The target is an Activator of Hsp90 ATPase homologue 1/2-like C-terminal domain-containing protein from Verrucomicrobiae.

Target sequence: MNAVAPHEILSSRLLNHPREQVFEAFSDPARLTLWFGPAGFTSTFETFDFRPGGEWVFVFHGPNGVDHPNRSRFVEVVRPACIVYDHVVPPRFRMTMTLEEEAGGTRLTWRMAFEAASLCEALKGVCVPANEENFDRLEAQLSRS

Starting binder: GSGFSSIWLYFLIQEAKDYLEEIEDEFPDDDDDEEIIEALEELYEEAKDRYDNDDYDEAMELIVEFFDIALELFRR

A model of the two together, with the target as the first chain:
């Protein structure tokens, strides 16, 4: 936790659900579109190959009608403990998601490693609140299942 | 879609605008601060213009510079 490098952003949340249930919220587009992304945005997925080396290509649709394409590639998928992907278009970063058993639930940690510290610093003001909002929405989705 | 994930710029541009609006109301009145605020305004306007014209790589460079300079206001 304390070992956050200058090019990294670390966010975490203790979720009152087992790791398998939390992990499955990331496992397909039908689940991801319900919670993943900024408030007021929707998403459509072109490709979602949930395995090491698989591509993840999708579009966020903004409330103002503007589309934002995104492209990533999975690096690791270790059920139910770890998902790693690279965001392969600028701004480039590696996301490491870990799911650890804690207090009868799951400690979900998102570690984002950017290409440069200056990029990371510029993006903190956007990423930190967005990660917390995503965790709120994830928790709400988990409570419905 | 391009080979750039523009959603990050979408939010960064808005954050920079909000920051400028805040400092215009509350910043100390001296010559050094005035020059920094003017530089931030110019960076914001150019980054916004580049973003609106889909020049995302340049817009990102400008907005990164904006936030680098914004930190210097602590020194005054």
């Amino acid at each position: 936790m304390n070992a956050v490098a200058p090019h990294e952003i670390l966010s975490s949340r203790l979720l009152n659900h087992p790791r398998e249930q939390v992990f499955e919220a990331f496992s397909d587009p039908a689940r991801l579109t319900l919670w993943f992304g900024p408030a007021g945005f929707t998403s459509t997925f072109e490709t979602f190959d949930f395995r090491p080396g698989g591509e993840w290509v999708f579009v966020f649709h903004g409330p103002n009608g503007v589309d934002h394409p995104n492209r990533s590639r999975f690096v690791e998928v270790v059920r139910p403990a770890c998902i790693v992907y690279d965001h392969v278009v600028p701004p480039r970063f590696r996301m490491t998601m870990t799911l650890e058993e804690e207090a009868g639930g799951t400690r979900l940690t998102w570690r984002m490693a950017f290409e440069a510290a200056s990029l990371c610093e510029a993006l903190k003001g956007v990423c930190v609140p967005a990660n917390e909002e995503n965790f709120d929405r994830l928790e709400a989705q988990l409570s419905r299942s | 879609g391009s080979g750039f994930s523009s959603i990050w710029l979408y939010f960064l541009i808005q954050e920079a605008k909000d920051y400028l609006e805040e400092i215009e109301d509350e910043f100390p009145d001296d010559d050094d601060d005035e020059e920094i605020i003017e530089a931030l305004e110019e960076l914001y306007e150019e980054a916004k213009d580049r973003y609106d014209n889909d020049d995302y790589d340049e817009a990102m460079e400008l907005i990164v510079e904006f936030f680098d300079i914004a930190l210097e206001l602590f020194r005054r």

Every structure and outcome here is a model's prediction, not an experimental result.

What does Ser6Asn/Trp8Met do to the starting binder? It is predicted to weaken binding, so the start remains the running best. Asn6 hydrogen-bonds to the target's His87, where serine bonded to His68. Met8 keeps most of tryptophan's hydrophobic neighbors but loses the target's Leu123, and binder Ser5 loses its hydrogen bonds. Either swap could be responsible.

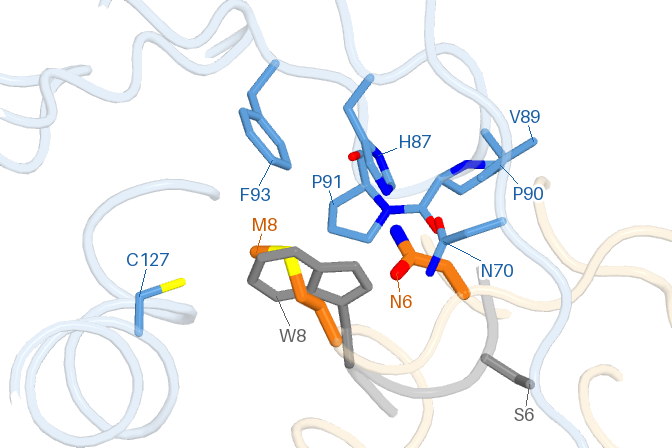
Trp8Met and Ser6Asn near target His87, Pro91 and Phe93, with old side chains gray, new ones orange and target residues blue. These views use one predicted model apiece and draw its polar contacts as dashes; only those that persist from model to model count as bonds in the text.

How about Ser2Glu/Leu71Tyr? This ranks better and becomes the running best. Glu2 finds no lasting partner. On the binder's third helix, Leu71 reached only the target's Glu121, whereas tyrosine also lies against Ala117 and Ser118. The broader ring plausibly covers more of that target helix, though binder Phe4 also changes partners.

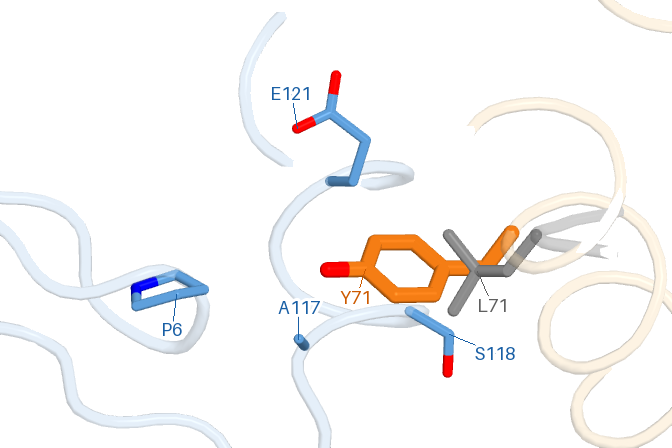
Leu71Tyr beside target Ala117, Ser118 and Glu121, with the old binder overlaid on the new pose.

Does Phe4His/Phe67Lys help? It is predicted to diminish binding sharply and is dropped. In the binder's opening loop, Phe4 rested on the target's Pro69, Asn70, Arg71 and Val89, a patch histidine only grazes. Lys67 still meets the target's Ala122. Both swaps give up a hydrophobic ring, and binder Asp68 also loses its hydrogen bond to target Ser118.

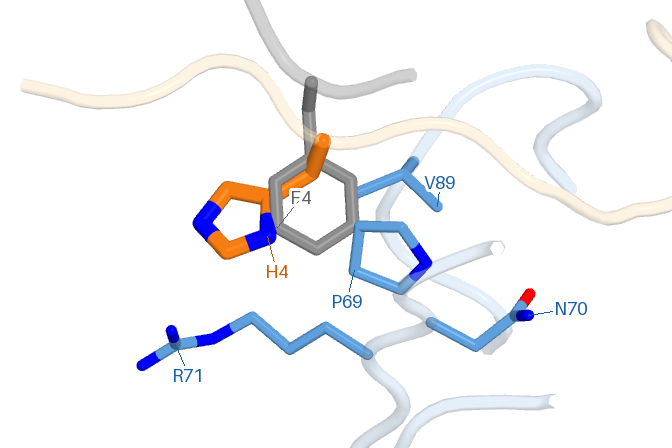
Phe4His with target Pro69, Asn70, Arg71 and Val89.

What comes of Gly3Gln/Trp8Leu/Met60Tyr/Phe67His? The design is superior by the score, and all four swaps carry forward. Leu8, on the first helix, touches less than tryptophan did but keeps the target's Pro91, Phe93 and Leu123. Tyr60, on the third, retains methionine's contacts with target Pro90 and Pro91, adds Arg92 and Leu119, and hydrogen-bonds to Glu115. Gln3 brushes target Pro69, and His67 stays on Ala122. Tyrosine's reach may explain the gain, but this step cannot isolate it.

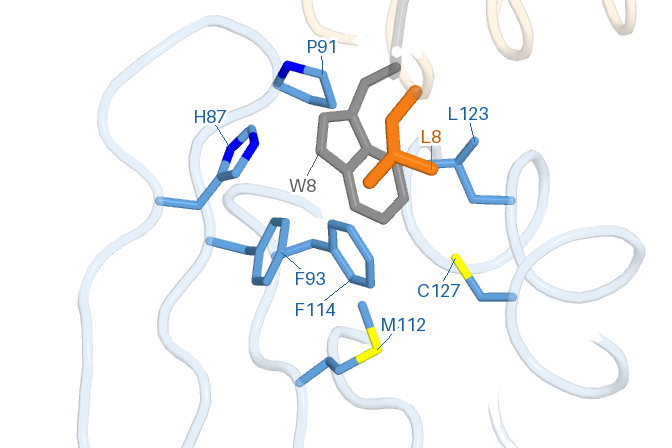
Trp8Leu among target His87, Pro91, Phe93, Met112 and Leu123.

Where does Leu8Gln/Leu12Met/Glu15Asp lead? It ranks far worse and is discarded. The model cannot place this binder reliably, so there are no new contacts to read. The two leucines had shared the target's Pro91 and Leu123, while Glu15 lay against Ala122. A polar glutamine in that greasy patch is a reasonable suspect.

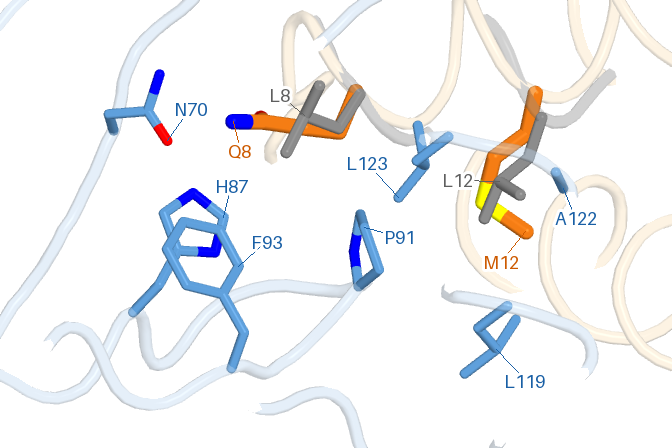
Leu8Gln and Leu12Met near target Pro91, Phe93, Leu119 and Leu123.

And Ser5Asn/Leu12His/Tyr71His? These swaps are predicted to be very harmful and are not kept. Again, no trustworthy pose emerges. Ser5 had a backbone bond to target Pro69, and Tyr71 covered the stretch around Ser118. Histidine is more polar than Leu12 and may suit the target's Leu119 and Leu123 poorly, though any of the three could matter.

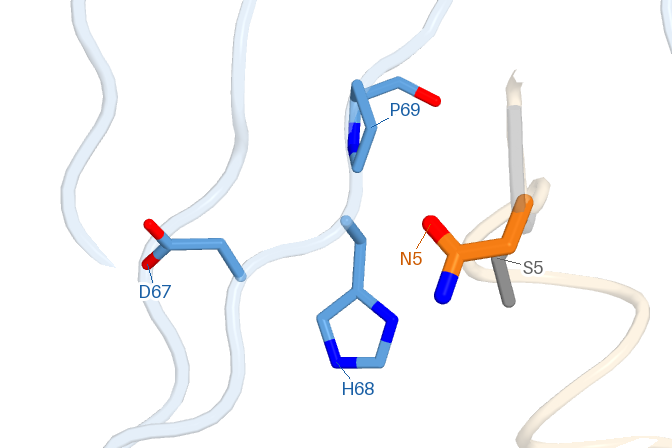
Ser5Asn beside target Asp67, His68 and Pro69.

What happens with Phe4Tyr/Ser6Trp/Leu9Phe? The result is inferior by the score, leaving the running best in place. Tyr4 has just a glancing contact with target Pro69, and Trp6 gives up serine's hydrogen bond to target His87 for little in return. Phe9, like leucine, skims the target's Pro90 and Pro91. The added bulk seems to find nowhere to settle.

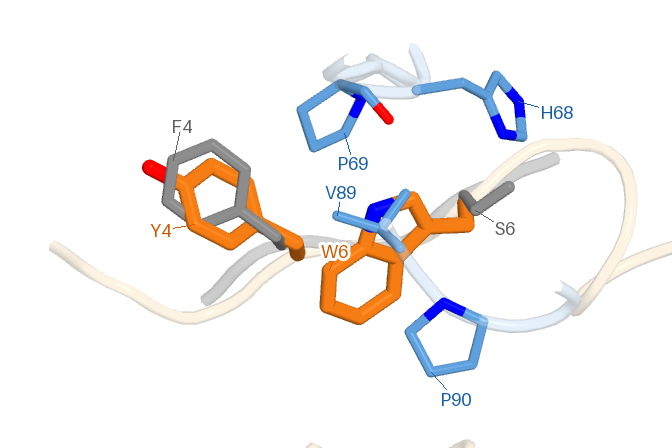
Phe4Tyr and Ser6Trp near target His68, Pro69 and Val89, with the old binder overlaid on the new pose.

How does Phe4Tyr/Leu8Ala fare? It is predicted to weaken binding greatly and is set aside. This time Tyr4 keeps all of phenylalanine's partners and adds target Val57. Ala8 still touches the target's Pro91 and Leu123 but falls short of Phe93. That suggests an underfilled hydrophobic patch, although tyrosine may share the blame.

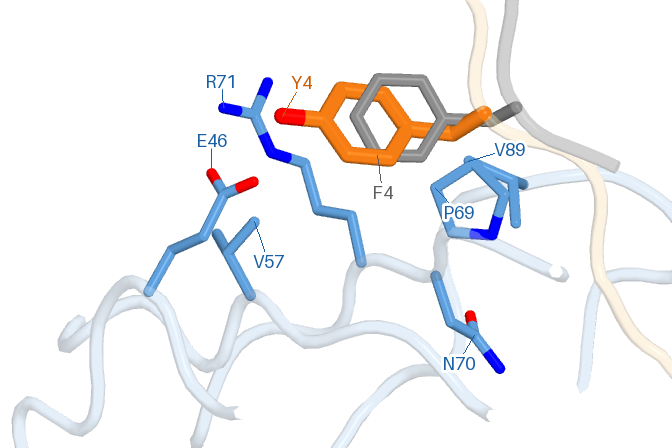
Phe4Tyr with target Val57, Pro69, Asn70, Arg71 and Val89.

What about Ser6Thr/Glu15Lys? The pair is predicted to boost binding and joins the running best. Serine hydrogen-bonded to the target's His87, while threonine nestles against His87 and Val89 and bonds to the backbone of Pro90. It keeps a hydroxyl and adds a methyl, which may suit this partly polar spot. Lys15 meets target Ala122 just as glutamate did, so the contacts reveal no role for the charge reversal.

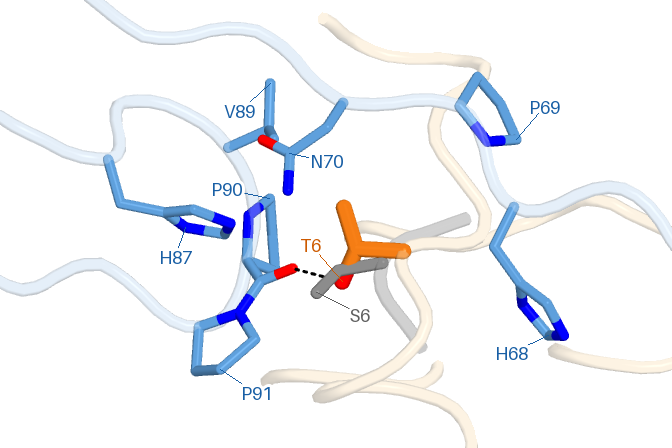
Ser6Thr beside target His87, Val89 and Pro90.

Is Phe11Asp/Lys15Asn an improvement? It ranks much worse and is left behind. The binder shifts on the target. Asn15 gains a hydrogen bond to the backbone of target Ala122, but Asp11 now faces target Val126 in place of an aromatic ring. Pressing a charge against a hydrophobic side chain probably costs more than the new bond returns.

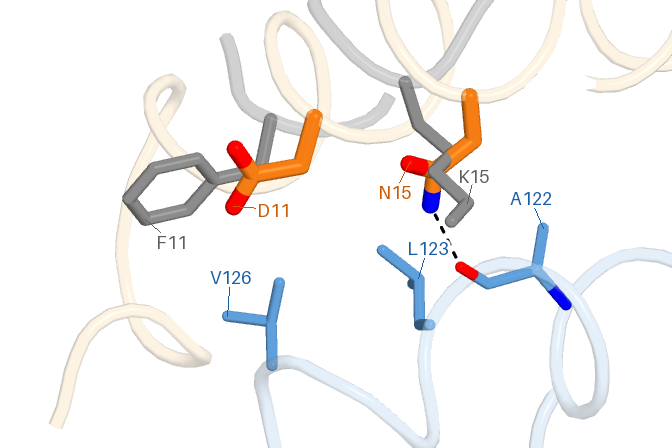
Phe11Asp and Lys15Asn by target Ala122, Leu123 and Val126.

What follows from Phe4Val/Ile7Leu? The swaps are predicted to be harmless, with no real gain, so the running best stands. Val4 loses most of the ring's contacts. Leu7 keeps the target's Phe41 and His68, loses Pro38 and adds a backbone bond to His68. Binder residues 5 and 6 rearrange their hydrogen bonds, perhaps compensating. A ring at position 4 appears dispensable here.

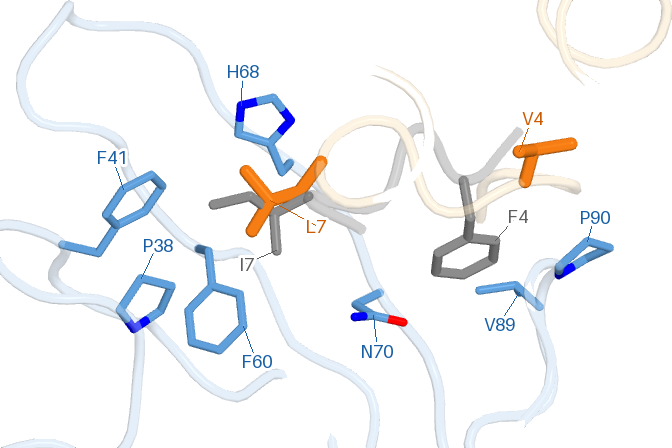
Ile7Leu and Phe4Val near target Pro38, Phe41, His68 and Val89.

How does the binder take Leu8Val/Tyr10Ile/Leu12Val/Asp68Gly? It is far inferior by the score, and none of these is retained. Val8 loses the target's Phe93, as alanine did, and Val12 loses Pro91. Ile10 gives up a faint touch on target His68, and Gly68 forfeits the hydrogen bond to target Ser118. Shorter side chains likely loosen the fit, and valine and glycine also tend to destabilize helices.

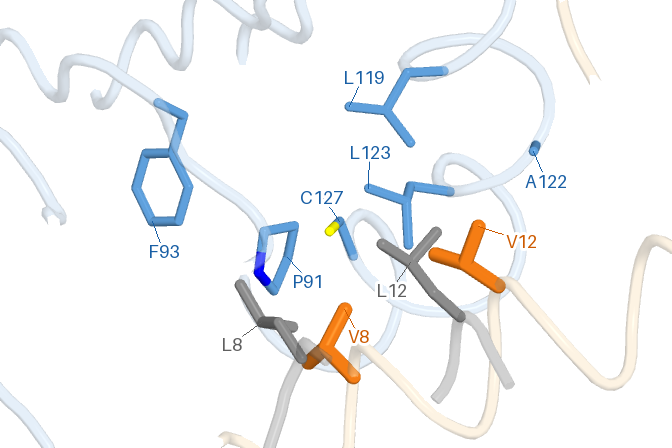
Leu8Val and Leu12Val facing target Pro91, Phe93, Leu119 and Leu123.

What is the effect of Gly1Gln/Tyr71Trp? It is predicted to diminish binding and is not adopted. Binder position 1 stays free of the target, and Trp71 meets the same target residues as tyrosine: Ala117, Ser118 and Glu121. The contacts do not explain the decline.

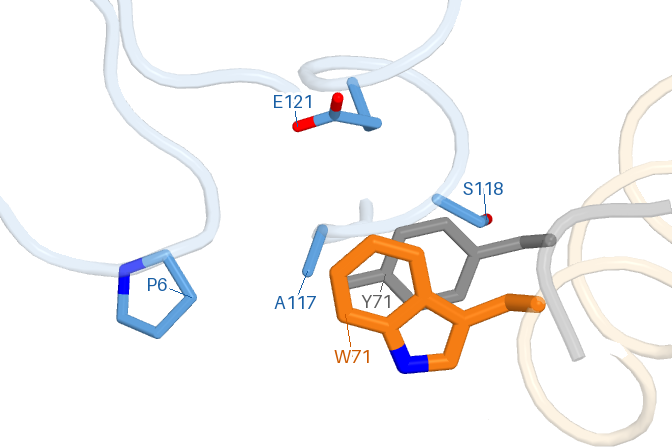
Tyr71Trp against target Ala117, Ser118 and Glu121.

Does Ser5Asp/Tyr51Phe/Arg75His make a difference? It is predicted to strengthen binding and gives a new running best. Ser5 offered a backbone bond to the target's His68. Asp5 instead hydrogen-bonds to Asn70 and His87 and pairs its backbone with that of Pro90. Binder Glu2 now forms a salt bridge with target Arg92, while Phe4 leaves Pro69, Asn70 and Arg71. Binder positions 51 and 75 have no steady partners before or after, so the repositioned loop is the likeliest explanation.

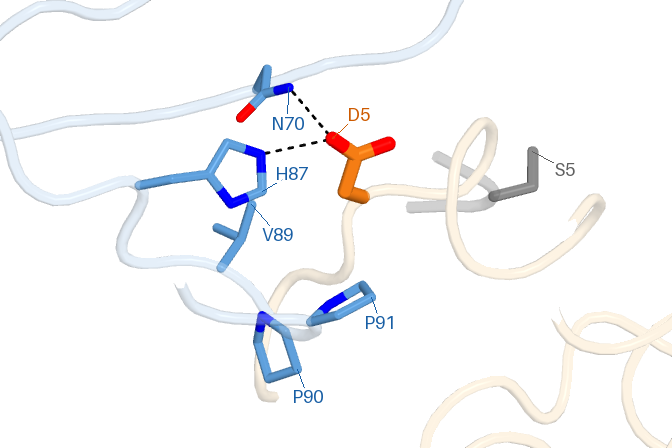
Ser5Asp with target Asn70, His87 and Pro90, with the old binder overlaid on the new pose.

Where does Tyr19Val/Glu38Ala land? It ranks about the same and is not carried forward. Tyr19 only skirted the target's Glu121 and Ala122, and valine makes no steady contact. Position 38, on the binder's second helix, is off the interface either way, so there seems little to lose.

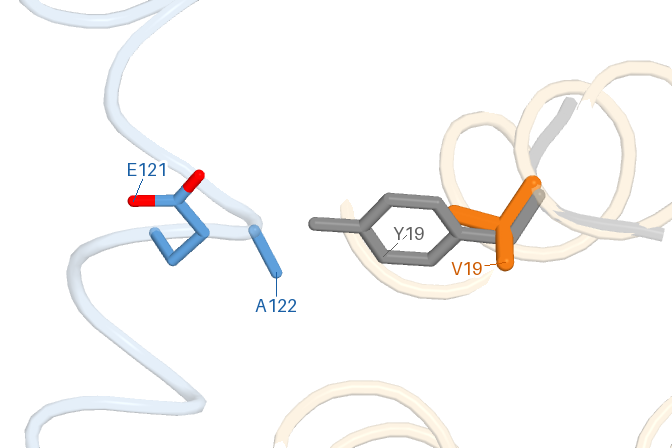
Tyr19Val near target Glu121 and Ala122.

And what of Val64Ala/Phe74Arg? Predicted binding is essentially unchanged, and so is the running best. Ala64 grazes target Leu119 as valine did. Where phenylalanine had no partner, Arg74 forms a salt bridge with target Glu121, and binder His75 hydrogen-bonds to it too. Such bonds at an interface's edge compete with water, which may be why they add so little.

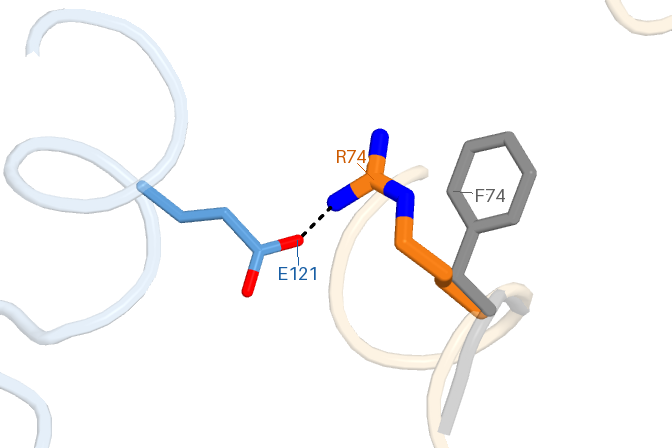
Phe74Arg beside target Glu121.

The best design overall comes from the Ser5Asp/Tyr51Phe/Arg75His step. It ranks far better than the start, and the model is confident of its interface.

Final binder: GEQFDTILLYFLIQKAKDYLEEIEDEFPDDDDDEEIIEALEELYEEAKDRFDNDDYDEAYELIVEFHDIAYELFHR

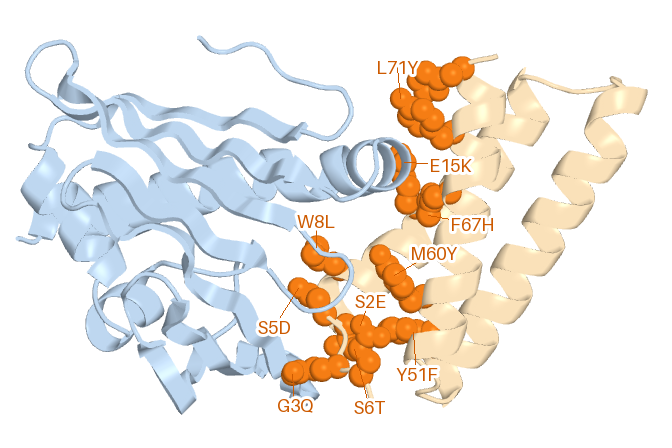
The final complex, with the target pale blue, the binder pale orange and side chains that differ from the start as orange spheres.

So what does this target want? The predictions favor a hydrophobic face on the binder's first helix: isoleucine or leucine at 7 for the target's Phe41 and His68, Leu8 for Pro91, Phe11 for Val126, and Leu12 for Leu119 and Leu123. Just ahead of that face, they favor small hydrogen-bonding side chains, with Asp5 engaging target Asn70 and His87, and Thr6, in the final pose, bonding to His68. Binder Glu2 supplies a negative charge for target Arg92.

On the third helix, the favored designs use rings with polar groups: Tyr60 over the target's Pro90 and Pro91, His67 at Ala122, and Tyr71 across Ala117, Ser118 and Glu121. Binder Asp68 adds a hydrogen bond to target Ser118.

The predictions argue against shrinking the leucines at binder positions 8 and 12, making 8, 11 or 12 polar, or putting tryptophan at 6 or 71. Because every step combines swaps, these preferences are inferences, firmest at positions 8 and 12, where several variants agree.